Mutations in a minibinder against a Streptomycetaceae CAP domain-containing protein

The target was a CAP domain-containing protein from Streptomycetaceae.

Target sequence: MSRRRFLEDCVVRLVNQERETAGLAALPTEERLRQSSRTHSEAMAVRDFFAHLDPDGTSPADRMRVAGHPFPGAENMAVHLPNALEVVRAWMASPGHRVNILGPDFRAIGAGLFRERGDRLGWWTQNFGYV

Starting binder sequence: MRAREVLDRLRYLTRVLGKFISEMEGGNPFDPETKIMIVDNEVEDDEEVLKRFERRARRLGADDRELRREFERYLRRFRRDFRRLKRLQRRLRR

Backbone model:
Amino acid sequence: MSRRRFLEDCVVRLVNQERETAGLAALPTEERLRQSSRTHSEAMAVRDFFAHLDPDGTSPADRMRVAGHPFPGAENMAVHLPNALEVVRAWMASPGHRVNILGPDFRAIGAGLFRERGDRLGWWTQNFGYV
Amino acid sequence: MRAREVLDRLRYLTRVLGKFISEMEGGNPFDPETKIMIVDNEVEDDEEVLKRFERRARRLGADDRELRREFERYLRRFRRDFRRLKRLQRRLRR
Repeated sequence: MSRRRFLEDCVVRLVNQERETAGLAALPTEERLRQSSRTHSEAMAVRDFFAHLDPDGTSPADRMRVAGHPFPGAENMAVHLPNALEVVRAWMASPGHRVNILGPDFRAIGAGLFRERGDRLGWWTQNFGYV
Repeated sequence: MRAREVLDRLRYLTRVLGKFISEMEGGNPFDPETKIMIVDNEVEDDEEVLKRFERRARRLGADDRELRREFERYLRRFRRDFRRLKRLQRRLRR
């Protein structure tokens, strides 16, 4: 397993621990949501922006549909964080991000990490889907 | 990257490493196998961080005396915490 994939899986495990504490079902990783999350993390790093919308107006739902996921949900993102614990901690400390992690109607999740070669700090995206 | 920015990066990563160790030693909900994997990964990442900053410290000039002193102070803290992380890794593996 690559370190990229391992760190992405750690984000999902940490999210599911938060969901369990809140009495919610764990979300399985859905690989198309991993792909849409990876796409956005890389786009933000390479094109030097930090927003849900790409500079050309592409939305999180657009990215999830392009990856093949049929029922897009929500997105959280973070930048310049070095590991999965910091990322999930930051999202849980933020009401807008926490509400997505604890969304009772989501059925799937994917996390995507991008790190430039030699950089400890990463770009992190998580996408949630209804199926 | 400018020397002040490198120092700020080191200060930040030192703080993060300390929080990581506290999280792994505290009441986190990870099962033992997951904890071992997470700690192993962090050791690899932070070993590279330490190597990079040790190389950078050797390149700080005499004219940056105060900056070099601050850098060396935080590098000592990072080394100390990295040794703590390595002890945690060994403890988790028995």

None of these binders was made or assayed; all structures and binding effects are computed predictions.

Trial 1. The binder bearing isoleucine in place of Phe20 was predicted to perform like the starting design, our first reference. On the binder's first helix, the phenyl ring had rested against target Leu85. The shorter isoleucine only grazed Leu85 and Asn83, and binder Glu23 and Ile38 lost contact with target Leu85 and Cys10, respectively. The ring was apparently dispensable, but removing it gained nothing, and Phe20 stayed.

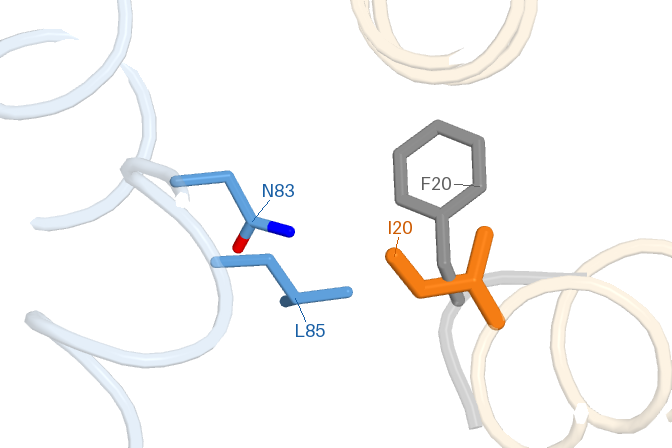
Isoleucine in place of Phe20 near target Asn83 and Leu85, with the old side chain gray, the new one orange and target residues blue. These views use one predicted model apiece and draw its polar contacts as dashes; only those that persist from model to model count as bonds in the text.

Trial 2. With threonine in place of Asp45, the complex was likely looser than with the reference. From the second helix, the aspartate had formed salt bridges to target Arg3 and Arg115 while lying against Arg120. The variant could not be placed reliably on the target. A neutral threonine probably could not replace a carboxylate among so many positive charges, so Asp45 was kept.

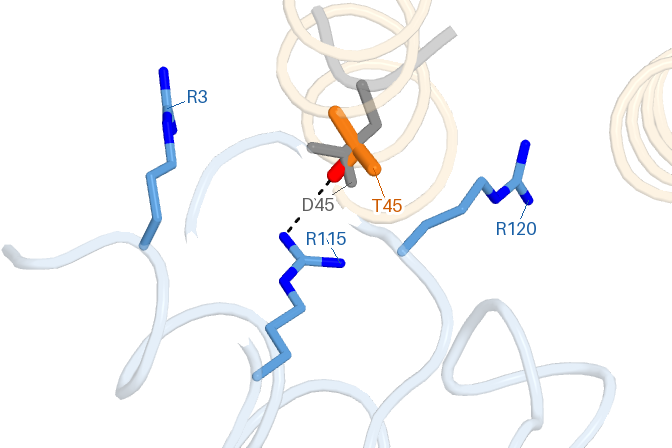
Threonine in place of Asp45, with target Arg3, Arg115 and Arg120.

Trial 3. The variant with tryptophan in place of Met37 was expected to bind as well as the reference. Both side chains reached from the second helix to target Phe6. The indole found no additional partner, which suggests that there was room for bulk here but little reward for it. Methionine remained.

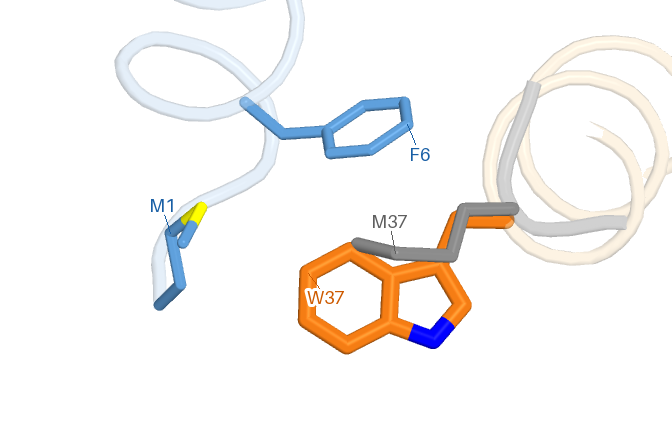
Tryptophan in place of Met37, with target Met1 and Phe6.

Trial 4. With leucine in place of Asn41, the binder outperformed the reference in the prediction. The asparagine, one helical turn beyond Met37, had lain against target Phe6. Leucine kept that contact and also met Arg3. A hydrocarbon side chain is similar in size to the amide but cheaper to take out of water, and it probably suited the phenyl ring and the aliphatic stem of the arginine better. This variant became the reference.

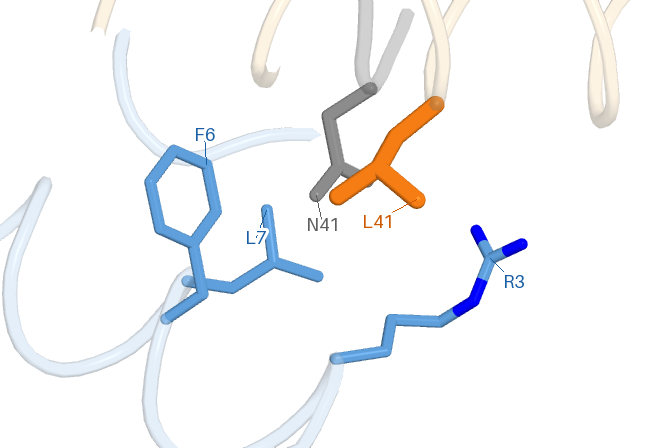
Leucine in place of Asn41, with target Arg3, Phe6 and Leu7.

Trial 5. The binder bearing lysine in place of Tyr12 was predicted to underperform the reference. On the first helix, the tyrosine had covered target Pro82 and Leu121. Lysine still touched Leu121 and made a hydrogen bond to the backbone of target His80, but it left Pro82, and binder Arg9, Val16 and Met24 each gave up some packing. Aromatic rings sit well against proline, and the hydrogen bond seemingly did not repay that loss. Tyr12 was retained.

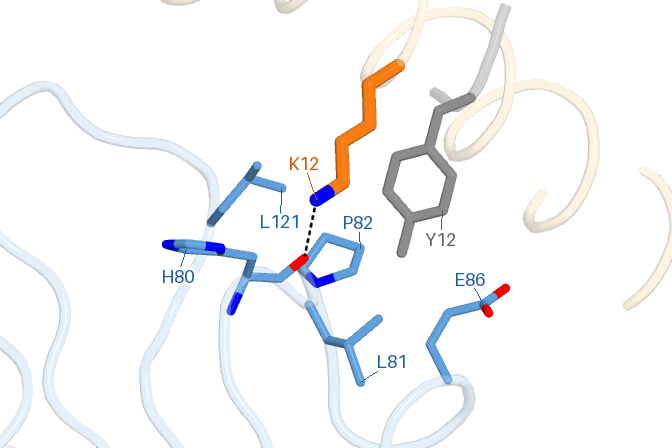
Lysine in place of Tyr12, with target His80, Leu81, Pro82, Glu86 and Leu121.

Trial 6. The complex with leucine in place of Ile38 was likely tighter than with the reference. Both isomers reached from the second helix to target Phe6 and Cys10, so the contacts did not explain the gain. Leucine branches farther from the backbone and favors a helix more, and either property may have helped. Leu38 joined Leu41 in the reference.

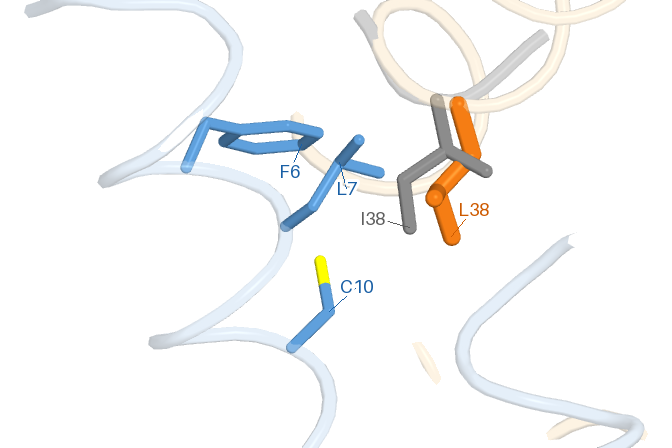
Leucine in place of Ile38, with target Phe6, Leu7 and Cys10.

Trial 7. The variant with glycine in place of Asn28 was expected to bind far less tightly than the reference. Neither residue, in the loop between the first two helices, touched the target consistently, but the neighbors shifted. Binder Pro29 left target Gln17, Phe30 lost Arg13 and picked up Leu85, and Thr34 left Phe6. New links from binder Asp31 to Gln17 and from Arg9 to Asp119 did not compensate. Glycine may have loosened a loop that positioned other residues, and Asn28 stayed.

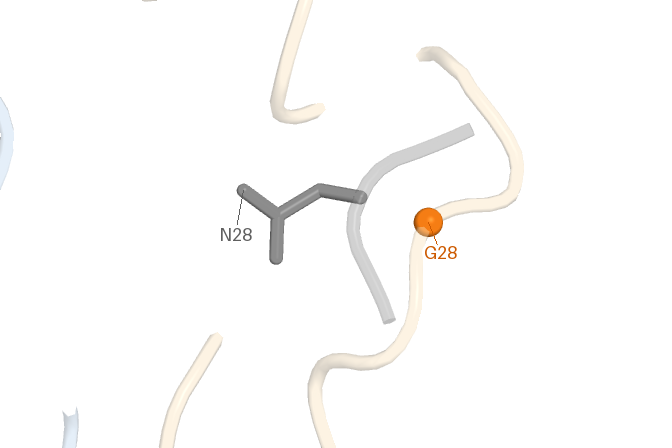
Glycine in place of Asn28, with the old binder overlaid on the new pose and no target residue near enough to draw.

Trial 8. With lysine in place of Tyr12, now in the Leu38 background, the binder was predicted to fall far below the reference. The tyrosine had been lying against target Pro82, and this time the lysine variant had no dependable binding pose. The result again suggested that a flexible, charged chain was a poor cover for the proline. The mutation was dropped.

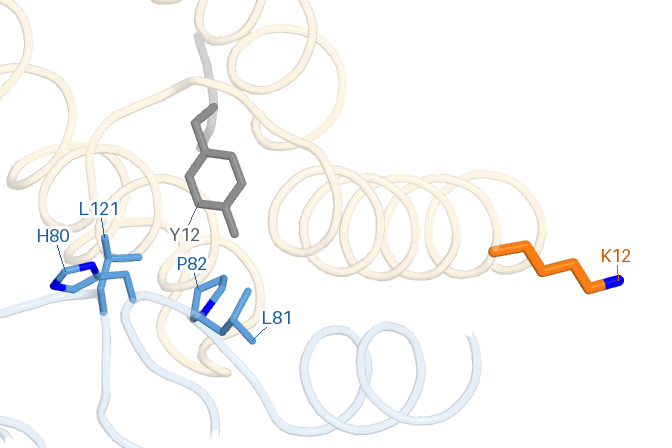
Lysine in place of Tyr12, superimposed on the earlier pose, with target His80, Leu81, Pro82 and Leu121.

Trial 9. The binder bearing phenylalanine in place of Asp31 was predicted to underperform the reference by a wide margin. This loop aspartate had formed a salt bridge with target Arg13, and the variant's position on the target was uncertain. A phenyl ring cannot supply that negative charge, and its bulk may also have disturbed the loop. Asp31 was kept.

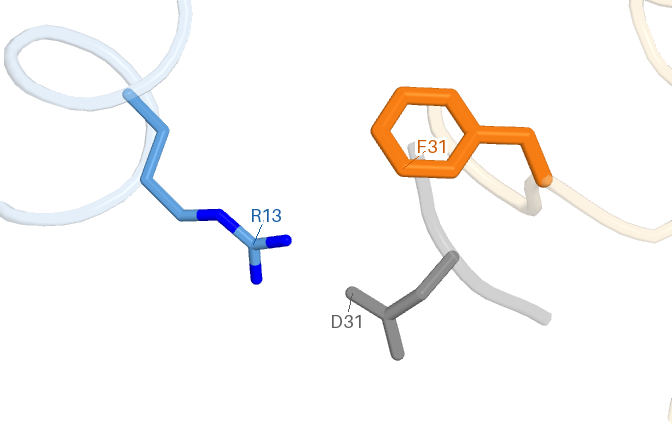
Phenylalanine in place of Asp31, superimposed on the earlier pose, with target Arg13.

Trial 10. With phenylalanine in place of Tyr12, histidine in place of Glu23 and asparagine in place of Asp31, the complex was likely much looser than with the reference. Tyr12 had contacted target Pro82, while Glu23 and Asp31 had paired with target Arg89 and Arg13. No trustworthy pose emerged. Removing both acids was a plausible cause, but their effects could not be separated from each other or from the loss of the tyrosine hydroxyl. None of the three was carried forward.

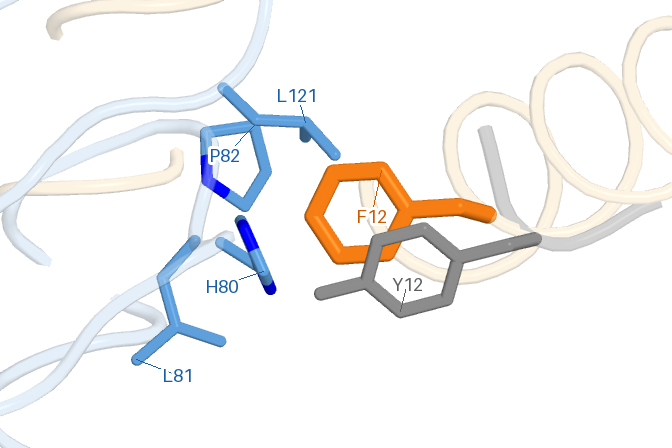
Phenylalanine in place of Tyr12, superimposed on the earlier pose, with target His80, Leu81, Pro82 and Leu121.

Trial 11. The variant with serine in place of Thr34 was expected to bind much more weakly than the reference. Early in the second helix, the threonine had nestled against target Phe6 and Arg13 and hydrogen-bonded to the arginine. The serine variant could not be positioned with any certainty. Since serine retains a hydroxyl, the missing methyl probably mattered, either for packing or for orienting that hydroxyl. Thr34 remained.

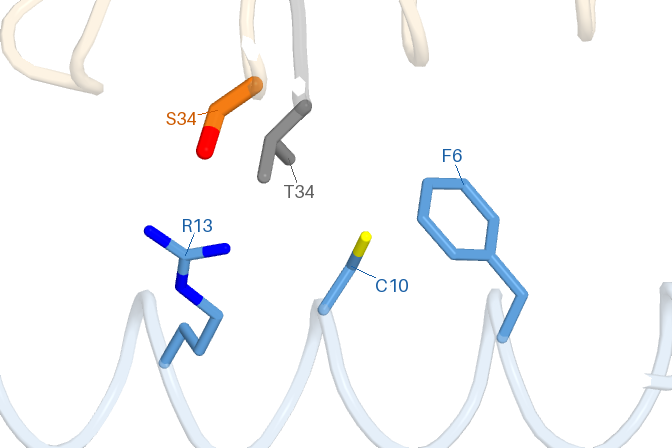
Serine in place of Thr34, superimposed on the earlier pose, with target Phe6, Cys10 and Arg13.

Trial 12. With lysine in place of Val16, the binder did far worse than the reference in the prediction. The valine had sat on the first helix against target Pro82 and Glu86. Lysine kept both contacts and added a salt bridge to Glu86. However, binder Tyr12 moved from Pro82 toward Leu121 and the His80 backbone, and binder Phe20 lost Leu85. The new ion pair seems to have cost too much of the surrounding nonpolar packing, and valine was retained.

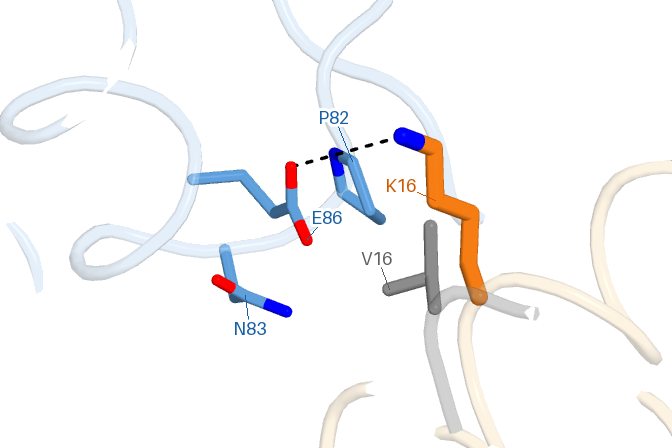
Lysine in place of Val16, with target Pro82, Asn83 and Glu86.

Trial 13. The binder bearing arginine in place of Lys19 was predicted to outperform the reference by a large margin. Both residues, on the first helix, formed a salt bridge with target Glu86 while close to the like charge of Arg89. The only added contact was between binder Leu13 and target Pro82, so the contacts hardly accounted for the size of the gain. A guanidinium can grip a carboxylate with paired hydrogen bonds, and its diffuse charge may better tolerate a neighboring arginine. Arg19 entered the reference.

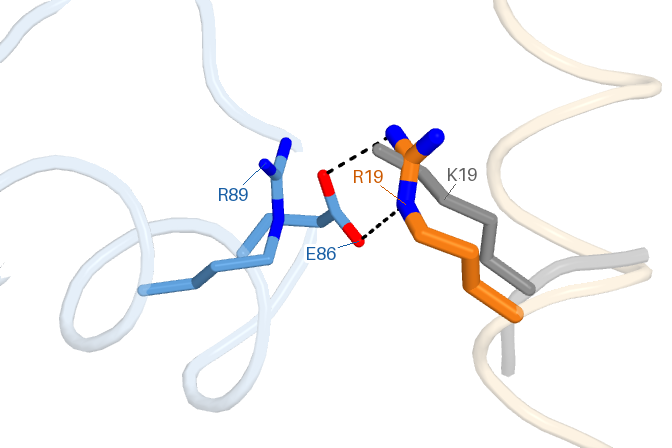
Arginine in place of Lys19, with target Glu86 and Arg89.

Trial 14. The complex with glutamine in place of Arg19 was likely far looser than with the reference. Glutamine made only glancing contact with target Glu86 and Arg89, giving up the salt bridge along with the repulsion. The attraction to Glu86 appeared to be worth much more than relief from Arg89, so arginine stayed.

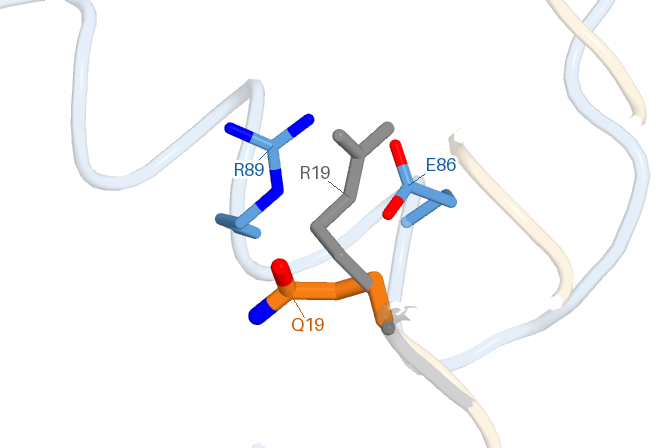
Glutamine in place of Arg19, with target Glu86 and Arg89.

Trial 15. The variant with methionine in place of Phe71 was expected to bind about as well as the reference. This position lay on the third helix, and neither residue made lasting contact with the target. Exchanging hydrophobic side chains away from the interface seemed to matter little, and Phe71 was left as it was.

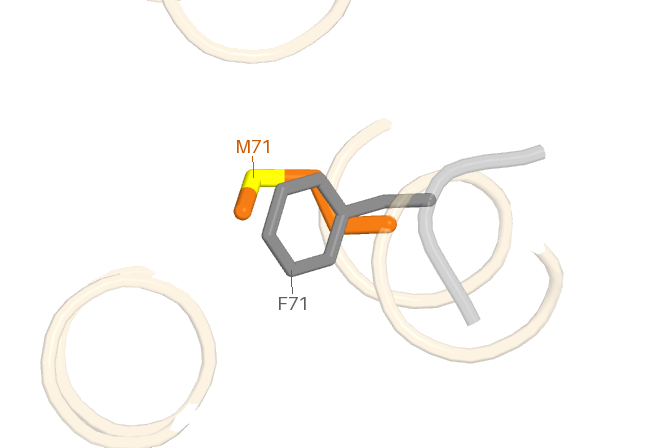
Methionine in place of Phe71, with no target residue near enough to draw.

Trial 16. With glycine in place of Pro29, leucine in place of Phe30 and threonine in place of Val49, the binder was predicted to outperform the reference. In the loop, Pro29 had contacted target Leu14 and Gln17, and Phe30 had contacted Cys10, Arg13 and Leu14. Glycine merely brushed Gln17, while leucine took over Leu14 and Gln17. On the second helix, Thr49 offered target Arg120 a hydrogen bond where valine had only packed.

The surroundings adjusted too. Binder Glu33 replaced Asp31 as the salt-bridge partner of Arg13, Arg9 paired with target Asp119, and Met37 reached Cys10, while Thr34 and Leu38 left Phe6. No single mutation could be credited, and all three were carried forward.

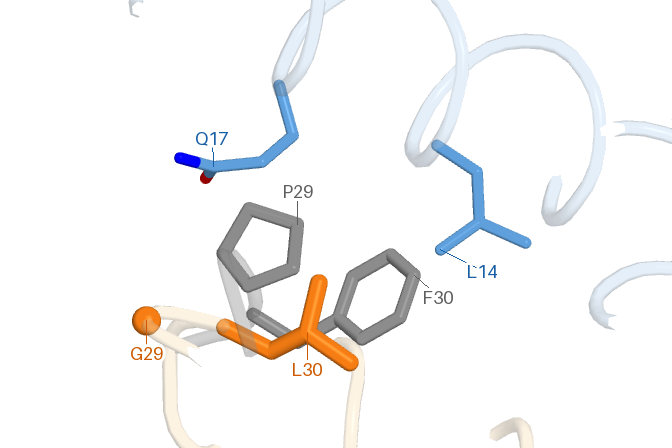
Leucine in place of Phe30 and glycine in place of Pro29, with the old binder overlaid on the new pose and target Leu14 and Gln17 shown.

Trial 17. The binder bearing glutamate in place of Arg9, alanine in place of Gly29 and tyrosine in place of Glu33 was predicted to fall well short of the reference. Arg9 had paired with target Asp119 and touched Leu121, Gly29 had skimmed Gln17, and Glu33 had paired with Arg13. The variant yielded no credible pose. Reversing the charge facing Asp119 and removing the acid beside Arg13 could both have hurt, though the blame could not be apportioned. The reference was unchanged.

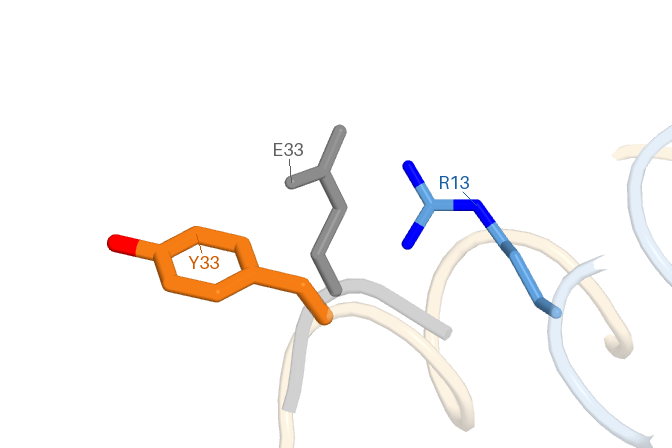
Tyrosine in place of Glu33, superimposed on the earlier pose, with target Arg13.

Trial 18. With glutamate in place of Thr49, the complex was likely looser than with the reference. Despite its charge, glutamate only lay against target Arg120, losing the hydrogen bond without forming a salt bridge. Binder Arg9 and Leu13 lost contact with target Leu121 and Arg120, respectively, and binder Glu48 lost its bridge to Arg3. With binder Glu42, Asp45 and Asp46 already near Arg120, there may have been no good place for another acid. Thr49 was kept.

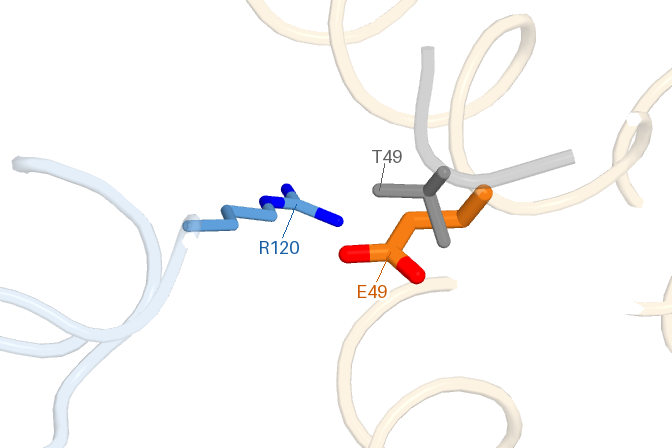
Glutamate in place of Thr49, with target Arg120.

Trial 19. The variant with alanine in place of Glu33 was expected to bind less tightly than the reference. From the start of the second helix, the glutamate had both leaned on target Arg13 and formed a salt bridge with it. Alanine made no persistent contact. This single mutation suggested that the pairing contributed to binding, and Glu33 stayed.

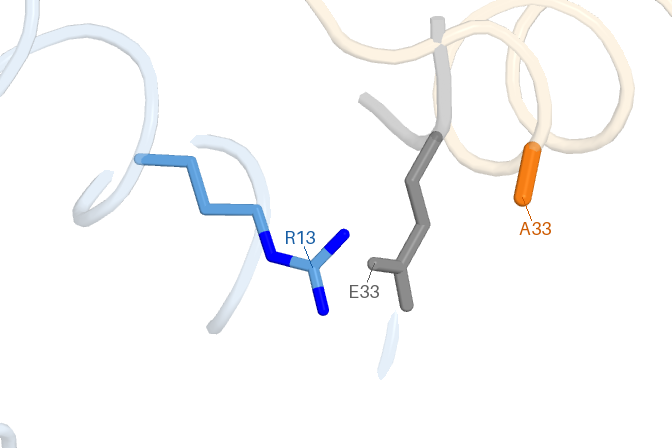
Alanine in place of Glu33, with target Arg13.

The best design was the one from trial 16, carrying Arg19, Gly29, Leu30, Leu38, Leu41 and Thr49. It was predicted to bind far better than the starting design, and its interface was modelled with confidence.

Final binder sequence: MRAREVLDRLRYLTRVLGRFISEMEGGNGLDPETKIMLVDLEVEDDEETLKRFERRARRLGADDRELRREFERYLRRFRRDFRRLKRLQRRLRR

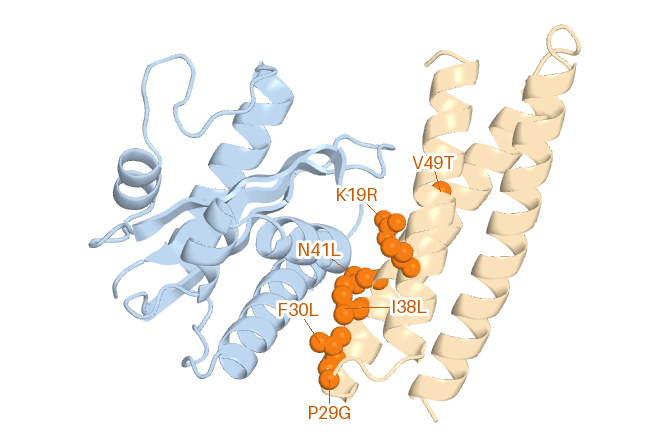
The final complex, with the target pale blue, the binder pale orange and side chains that differ from the start as orange spheres.

For this target, the predictions favored nonpolar contacts bordered by well-placed charges. On the binder's second helix, leucines at 38 and 41 suited the target surface formed by Phe6, Leu7, Cys10 and Leu14, while extra bulk at 37 added nothing. Target Arg13 was best served by Thr34 and a nearby acid, finally Glu33. Asp45 was favored amid target Arg3, Arg115 and Arg120, with other binder acids around it, whereas threonine did better than glutamate at 49.

On the first helix, the predictions favored tyrosine at 12 and a compact valine at 16 against target Pro82, and arginine at 19 for Glu86. Position 20 accepted either phenylalanine or isoleucine near Leu85. Binder Arg9 and Glu23 paired with target Asp119 and Arg89, but were never mutated alone. The changes to avoid were lysine at 12 or 16, even when it made a new polar contact, neutral replacements for residues in salt bridges, serine at 34, and glycine at 28, where a residue with no steady target contact still appeared to shape the interface.